The target, a Rap1a/Tai family immunity protein from Gammaproteobacteria: MNYIITVLILTVSISVQAKDGNDLLADCQKVVDGKNGVLLSEDGKLRAASCISYLSGFGGADAISPLTHKGKRMFCIPKSVSLKDAAEKTVTWMLNNREKLSYPRHQVLAMANIVNFPCNV

The starting binder, a nanobody numbered sequentially along its chain: QVQLVESGGGLVQPGGSLRLSCAASGFTFSDDAMTWVRQAPGKGPEWIATIFGNGFTLYDDSTKGRFTISRDNAKNTLYLQMTSLKPEDTALYYCAKTKNGRYVFNPGEYDYRGPGTQVTVSS

Structure prediction before any mutation:
Amino acid sequence: MNYIITVLILTVSISVQAKDGNDLLADCQKVVDGKNGVLLSEDGKLRAASCISYLSGFGGADAISPLTHKGKRMFCIPKSVSLKDAAEKTVTWMLNNREKLSYPRHQVLAMANIVNFPCNV
Amino acid sequence: QVQLVESGGGLVQPGGSLRLSCAASGFTFSDDAMTWVRQAPGKGPEWIATIFGNGFTLYDDSTKGRFTISRDNAKNTLYLQMTSLKPEDTALYYCAKTKNGRYVFNPGEYDYRGPGTQVTVSS
């Protein structure tokens, strides 16, 4: 009994559009809304969590960059500043710099953090 | 004393290429973020690109894909490779640095800048 088993491997190439500053603003605005007492929908809670996670990861990567690269870190967030406070400062910067929001979100966040949290010297 | 001196400008036809250089002295070049700025006649200064000490780069959208910022820390030299030049790229190009990160993207507020090198893109 000879079976010819043809394994059809269906590969689906999904093109994911890169997120930009408008996407970052939409997510981080939900953090600000929650801070201001707005009851968030389930989608709003997911967006807020996405903002906080992204900010945390981005800050962590920059904090270790002196260990992995020559040179100084790009920005210095004080220990007294929570991720929610950092998100609020980022939203404020983005609303005052709307022309930058078409940039990739990592570039927009870098710009906002550098302006909001300059390192000493 | 901080010194920044640009070179490599000139007259070029549309679609051409130029490489600008900025020789730096008087500070620890490898530590600092370095920036290219341009200023066309009658216009305010325009931020083009920044390269950080860790090698991270940021670009203005208007020149993205055509201009490349780089640095050679061994030579204390900043570069701007320009390709696909357009008449709208005609400007005085200068390198700059600032001690205050708040002003990295505010071209009128840099602590130090060079005299610039003229780039003219014309038929």

The site centers on a hydrophobic patch formed by the target's helical residues A110, M111, I114 and V115 and its loop residue M74. The nanobody covers it with four aromatic side chains: framework W47, F52 and F56 in CDR2, and F105 in CDR3. Target K72, Y103 and Q107 offer polar groups around the patch. All structures and binding effects described here are computed predictions rather than measurements.

Each step modifies the baseline, meaning the best design so far.

## Step 1: Y59T, K99D, N100F

Together, Y59T, K99D and N100F are predicted to weaken binding. Binder Y59 hydrogen-bonds through its backbone to target Q107, while K99 and N100 only graze the target's tail around V121. Those contacts do little to explain the loss, and the variant has no reliable pose to inspect.

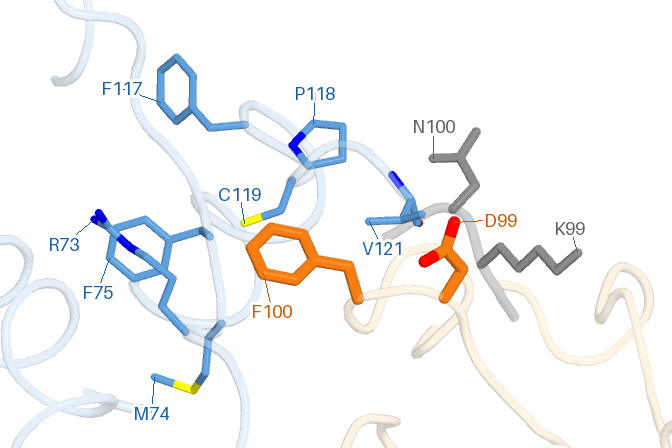
N100F and K99D overlaid on the baseline pose near target P118 and V121, with old side chains gray, new ones orange and target residues blue. Throughout, dashed lines are the polar contacts of just the one model drawn; the discussion ignores those that don't recur across predictions.

## Step 2: F52M, L58E, N100L

Predicted affinity falls with F52M, L58E and N100L. Binder F52 rests against target M74 and I114, and L58 against target Q107. The new contacts are uncertain, but trading a rigid ring for a flexible chain and adding charge beside the hydrophobic patch could both be costly.

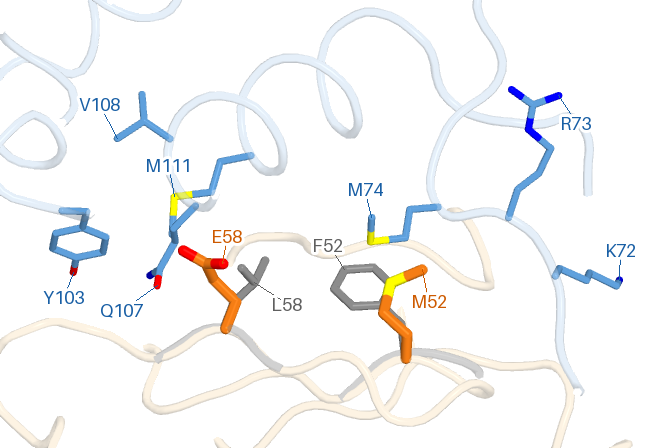
L58E and F52M on the baseline pose, near target M74, Q107 and M111.

## Step 3: Y59Q, N100L

The pair Y59Q and N100L lowers predicted affinity. Glutamine could in principle keep Y59's backbone bond to target Q107, and N100 has little contact to lose. Without a dependable model of the new complex, the cause remains open.

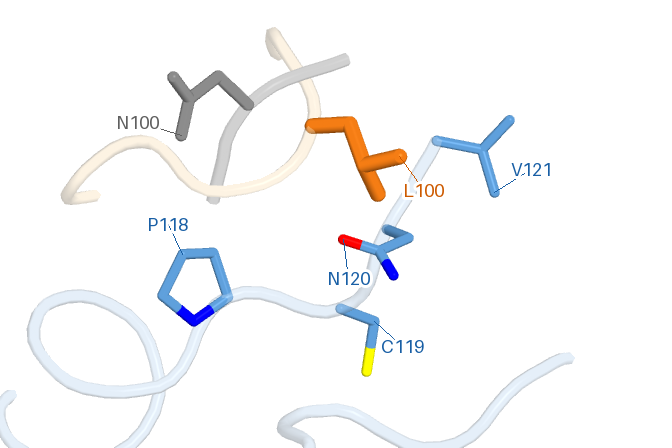
N100L on the baseline pose, beside target P118 through V121.

## Step 4: N54E, F105D

Introducing N54E and F105D is predicted to weaken binding. Binder N54 lies against target H69, and F105 covers target M111, I114 and V115. The variant cannot be placed reliably, though a short, charged aspartate seems a poor partner for three nonpolar side chains.

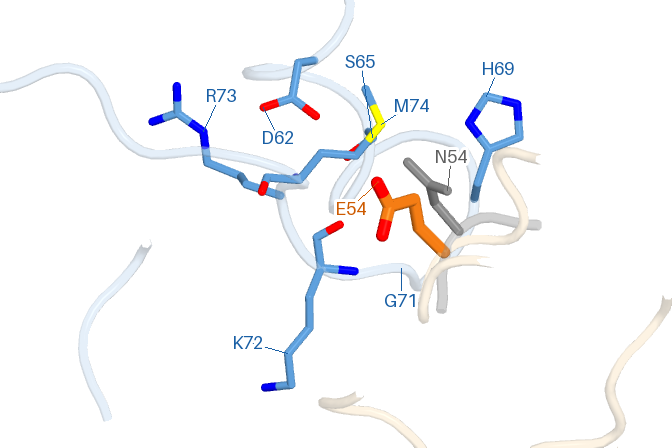
N54E among target D62, S65, H69 and K72.

## Step 5: F52L, N54S, Y110F

With F52L, N54S and Y110F, predicted affinity drops. The first two shrink side chains that touch target M74, I114 and H69, while binder Y110 has no consistent partner. No clear pose emerges, so the loss cannot be assigned to one substitution.

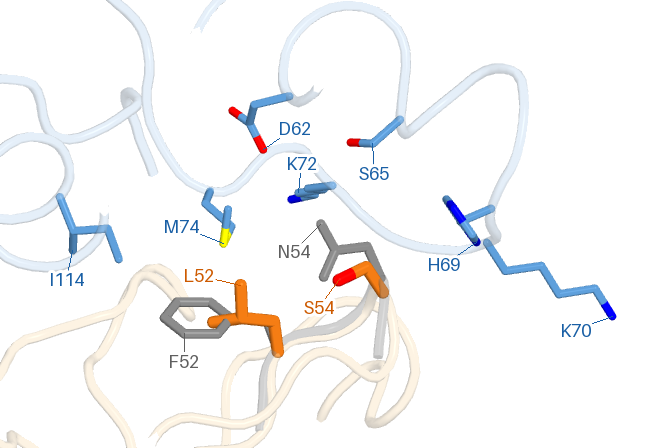
N54S and F52L on the baseline pose, near target H69, M74 and I114.

## Step 6: N54L, L58Y

Combining N54L with L58Y is predicted to weaken binding. Leucine removes a polar amide beside target H69, and tyrosine adds bulk and a hydroxyl beside target Q107. Either might fit poorly, but their placement is unresolved. The starting design remains the baseline.

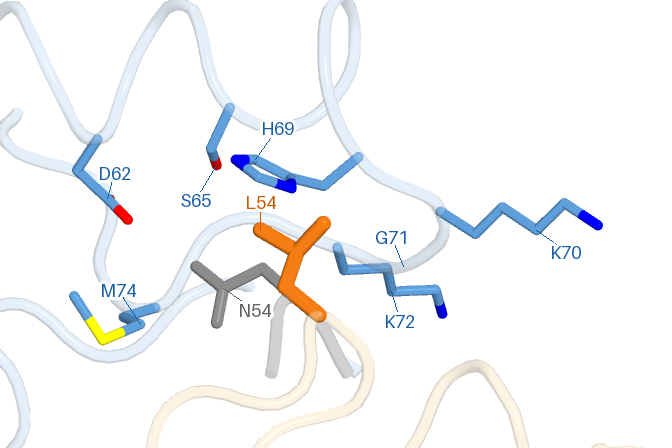
N54L on the baseline pose, near target S65, H69 and K70.

## Step 7: Y103T, V104D

Y103T and V104D together are predicted to strengthen binding. Binder Y103 has no steady contact beforehand, and V104 packs against target I114. Their replacements both merely brush I114, so local packing does not explain the gain.

Elsewhere, binder S30 now meets target K70, N54 forms a backbone-to-backbone hydrogen bond with that lysine, and N100 gains a backbone hydrogen bond to target K72. Binder D31 stops packing against K72. The altered CDR3 may let the nanobody settle better against this target loop. Both substitutions carry forward.

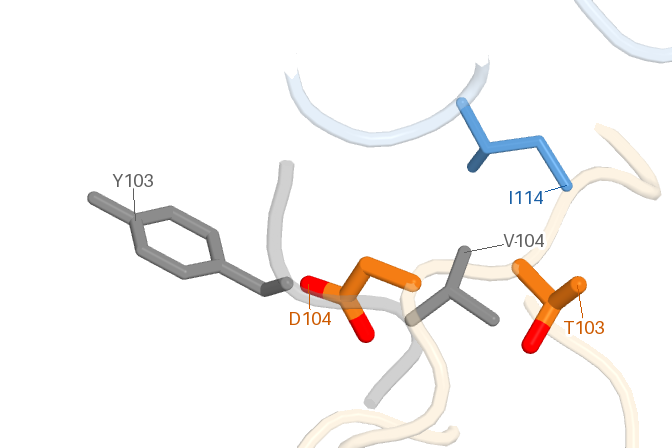
V104D and Y103T beside target I114.

## Step 8: D32L, F52W, L58E

D32L, F52W and L58E send predicted affinity sharply down. In the new baseline, binder D32 forms a salt bridge with target K72, which leucine cannot keep. Tryptophan may also crowd target M74 and I114, and glutamate brings charge to the patch's edge, although no trustworthy pose confirms either effect.

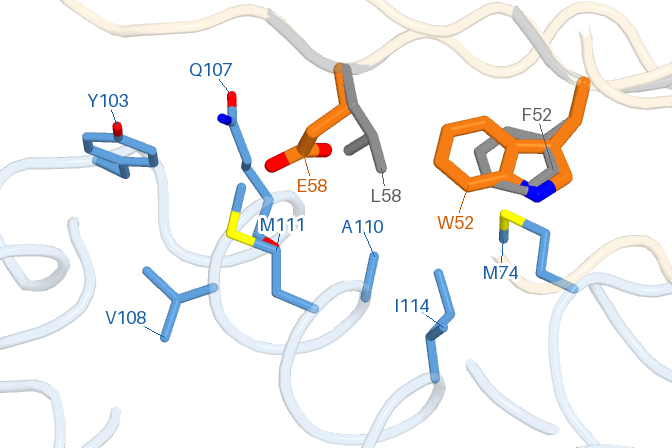
L58E and F52W on the baseline pose, near target M74, Q107 and I114.

## Step 9: S30K, F52L, F56L

The combination of S30K, F52L and F56L is predicted to weaken binding greatly. Binder S30 touches target K70, where another lysine could be repelled. The two binder rings together cover target F58, M74, H106, A110 and I114. Shrinking both may leave that surface poorly filled, though the resulting geometry is unknown.

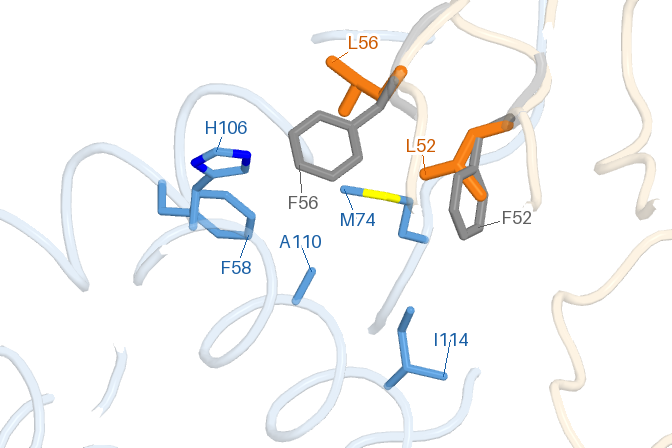
F56L and F52L on the baseline pose, with target F58, M74, H106, A110 and I114.

## Step 10: F56V, D104V

Predicted affinity falls when F56V accompanies D104V. The latter restores the original valine near target I114, while the former removes a ring that reaches target F58, M74, H106 and A110. Lost reach is a plausible cause, but the variant's pose is uncertain and the reversion may contribute.

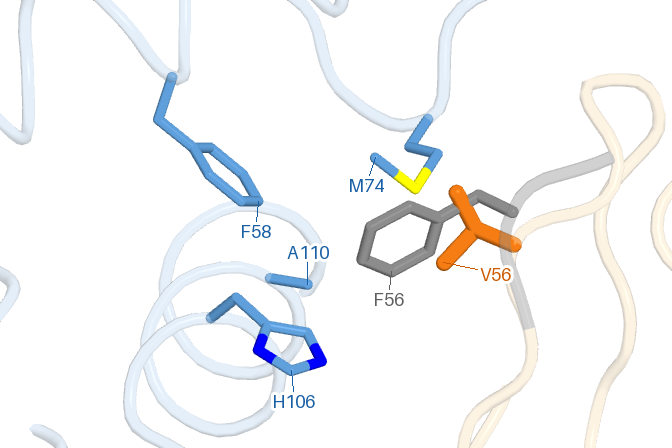
F56V beside target F58, M74, H106 and A110.

## Step 11: R102W, F105V

R102W with F105V produces a large fall in predicted affinity. Binder R102 lies against target K72 and C119 and hydrogen-bonds to the backbone of target R73, while F105 covers target M111 and I114. No convincing pose is found. Tryptophan may miss arginine's hydrogen bond, and valine offers less packing surface than phenylalanine.

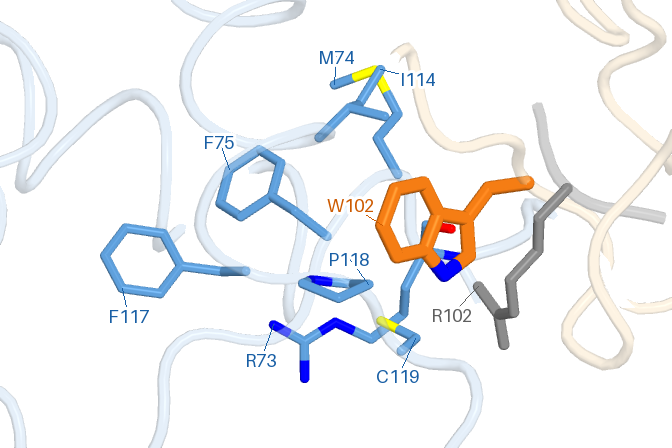
R102W near target R73, P118 and C119.

## Step 12: S30K, N54V

Making S30K and N54V is predicted to weaken binding. In the baseline, S30 touches target K70, and N54 hydrogen-bonds to target S65 and the K70 backbone. The variant docks differently: V54 meets target K100, Y103, Q107 and M111, with a backbone bond to Q107, while K30 skims target S102 and Y103. These contacts apparently do not make up for the old arrangement.

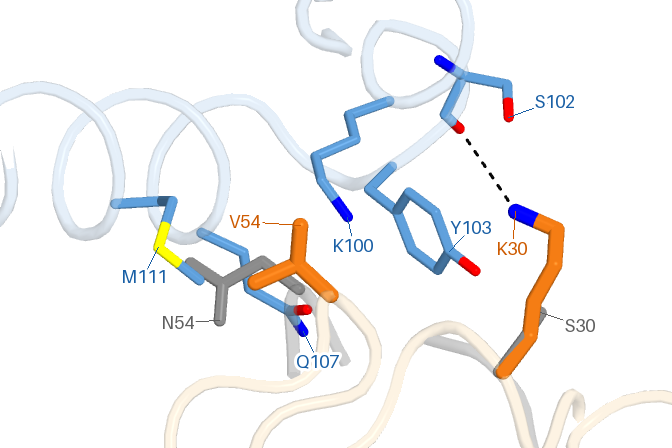
N54V and S30K near target K100, Y103 and Q107, with the old binder overlaid on the new pose.

## Step 13: D31E, L58Y, F105E

After D31E, L58Y and F105E, predicted affinity falls steeply. Binder D31 shares a backbone hydrogen bond with target K72, and L58 touches target Q107. The new contacts cannot be established, but F105E is a natural suspect because it puts charge where a ring covers target M111 and I114.

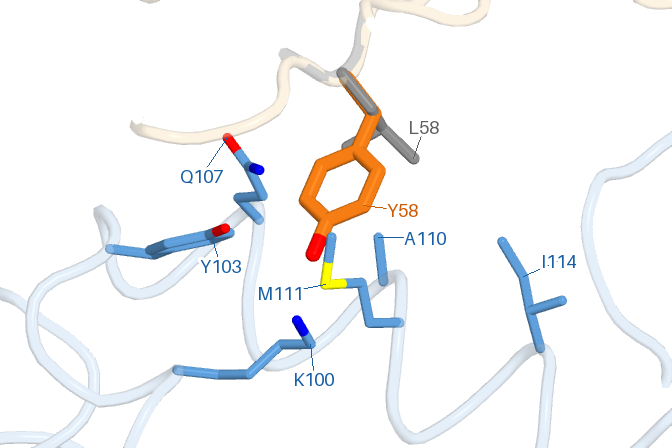
L58Y on the baseline pose, near target Q107, A110 and M111.

## Step 14: D32H, G53I, N100G

D32H, G53I and N100G are predicted to weaken binding substantially. All three positions face the same target loop: D32 pairs with K72, G53 grazes K70 and G71, and N100 bonds to K72 through its backbone while also touching target V121. Lost charge, added bulk or extra flexibility could each matter, and there is no settled pose to distinguish them.

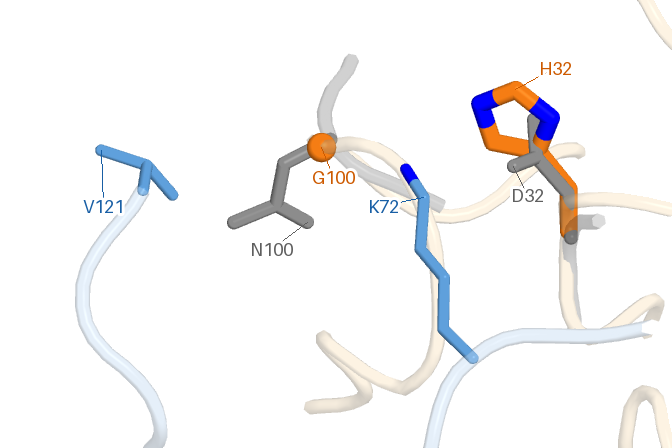
N100G and D32H on the baseline pose, beside target K72 and V121.

## Step 15: F56Q, N100Y

Predicted affinity drops markedly with F56Q and N100Y. Glutamine puts a polar amide where the ring meets a largely nonpolar surface around target M74. Tyrosine enlarges a residue lying between target K72 and V121. Both may disturb the fit, though the complex cannot be modelled with confidence.

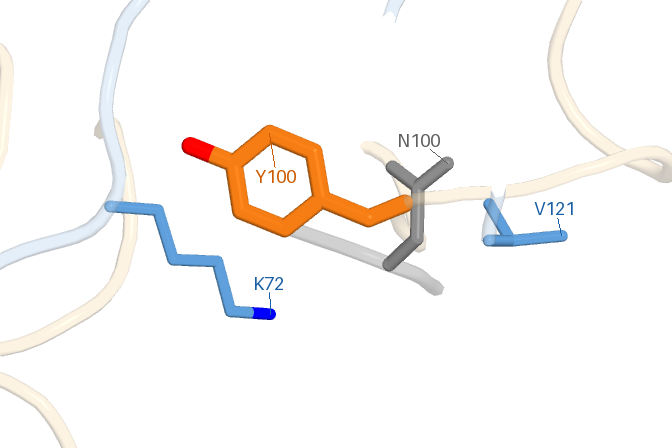
N100Y on the baseline pose, with target K72 and V121.

## Step 16: N54G, N100D

Pairing N54G with N100D is predicted to weaken binding severely. Glycine has no side chain to take over N54's hydrogen bond to target S65. Aspartate might seem suited to nearby target K72, but any attraction fails to rescue the pair, whose position on the target is unclear.

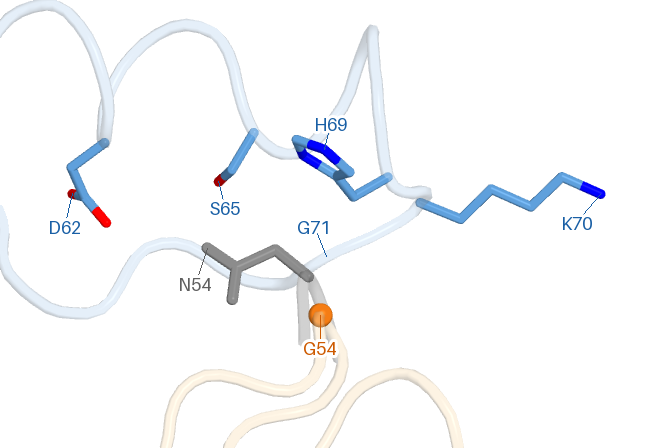
N54G near target S65, H69 and K70.

## Step 17: F52L, L58F, T98G

With F52L, L58F and T98G, predicted affinity rises sharply. Binder L52 keeps the contacts with target M74 and I114. Position 58 trades target Q107 for A110, M111 and I114, bringing a ring onto the hydrophobic helix. Position 98 has no steady contact before or after.

The pose also shifts. Binder D31 replaces D32 as the salt-bridge partner of target K72 and gives up its own backbone bond there. Binder S30 leaves target K70 for a backbone bond to K72, and W47 gains contact with target K100.

Better coverage by binder F58 is an appealing explanation, but nothing isolates it from the other two substitutions. All three enter the baseline.

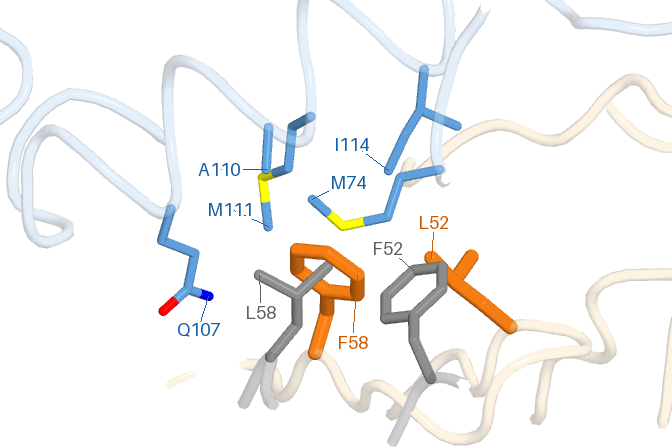
L58F and F52L with target M74, Q107, A110, M111 and I114.

## Step 18: N54W, F105Y

N54W plus F105Y is predicted to weaken binding greatly. Binder N54 now hydrogen-bonds to the backbone of target K72, while F105 covers target M111, I114 and V115 and makes a backbone bond to target K100. Tryptophan may be too bulky, and tyrosine's hydroxyl may be costly to bury, but no reliable pose shows this. Neither is kept.

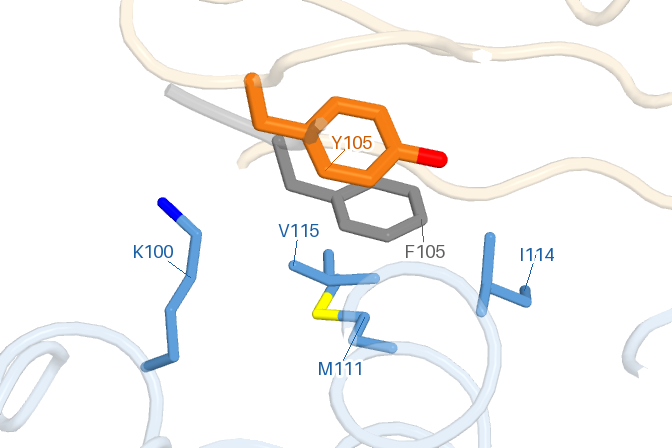
F105Y on the baseline pose, near target K100, M111, I114 and V115.

## What the predictions favor

The best design comes from step 17 and carries F52L, L58F, T98G, Y103T and V104D. Its predicted binding is much stronger than the starting nanobody's, with moderate confidence in the modelled interface.

Its sequence: QVQLVESGGGLVQPGGSLRLSCAASGFTFSDDAMTWVRQAPGKGPEWIATILGNGFTFYDDSTKGRFTISRDNAKNTLYLQMTSLKPEDTALYYCAKGKNGRTDFNPGEYDYRGPGTQVTVSS

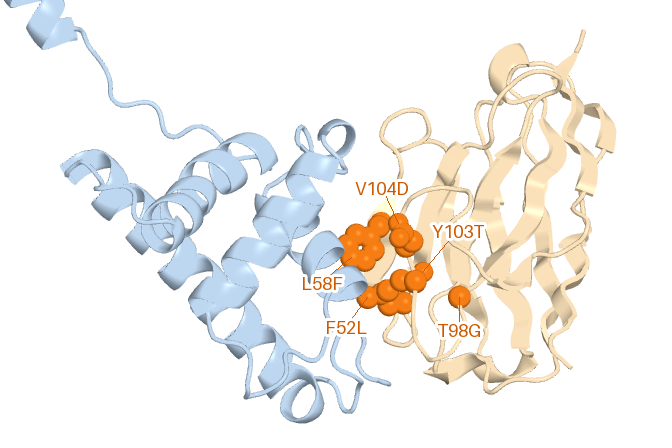
The final complex, with the target pale blue, the binder pale orange and side chains that differ from the start as orange spheres.

The predictions favor hydrophobic coverage of target M74, A110, M111, I114 and V115, supplied by binder W47, L52, F56, F58 and F105. Phenylalanine is the supported choice at 56 and 105, since every replacement comes with lower predicted affinity, though always alongside other substitutions. Position 52 needs to be read in context: leucine appears in two losing variants as well as the best one. At 58, phenylalanine belongs to the winning combination, whereas tyrosine and glutamate appear only in losing ones.

Around that core, the models favor polar partners. Target K72 takes a salt bridge from acidic binder D31 and hydrogen bonds from S30 and N54. The backbones of binder Y59 and D61 engage target Y103, and binder N106 hydrogen-bonds to target N97 and K100. The long side chain of binder R102 is retained against target P118, while small polar residues suit binder positions 103 and 104 as a pair.

The changes to avoid, on these predictions, are putting charge on the hydrophobic patch, shrinking or adding polarity to the rings at binder 56 and 105, replacing the asparagines at 54 and 100, and removing the acidic partner of target K72.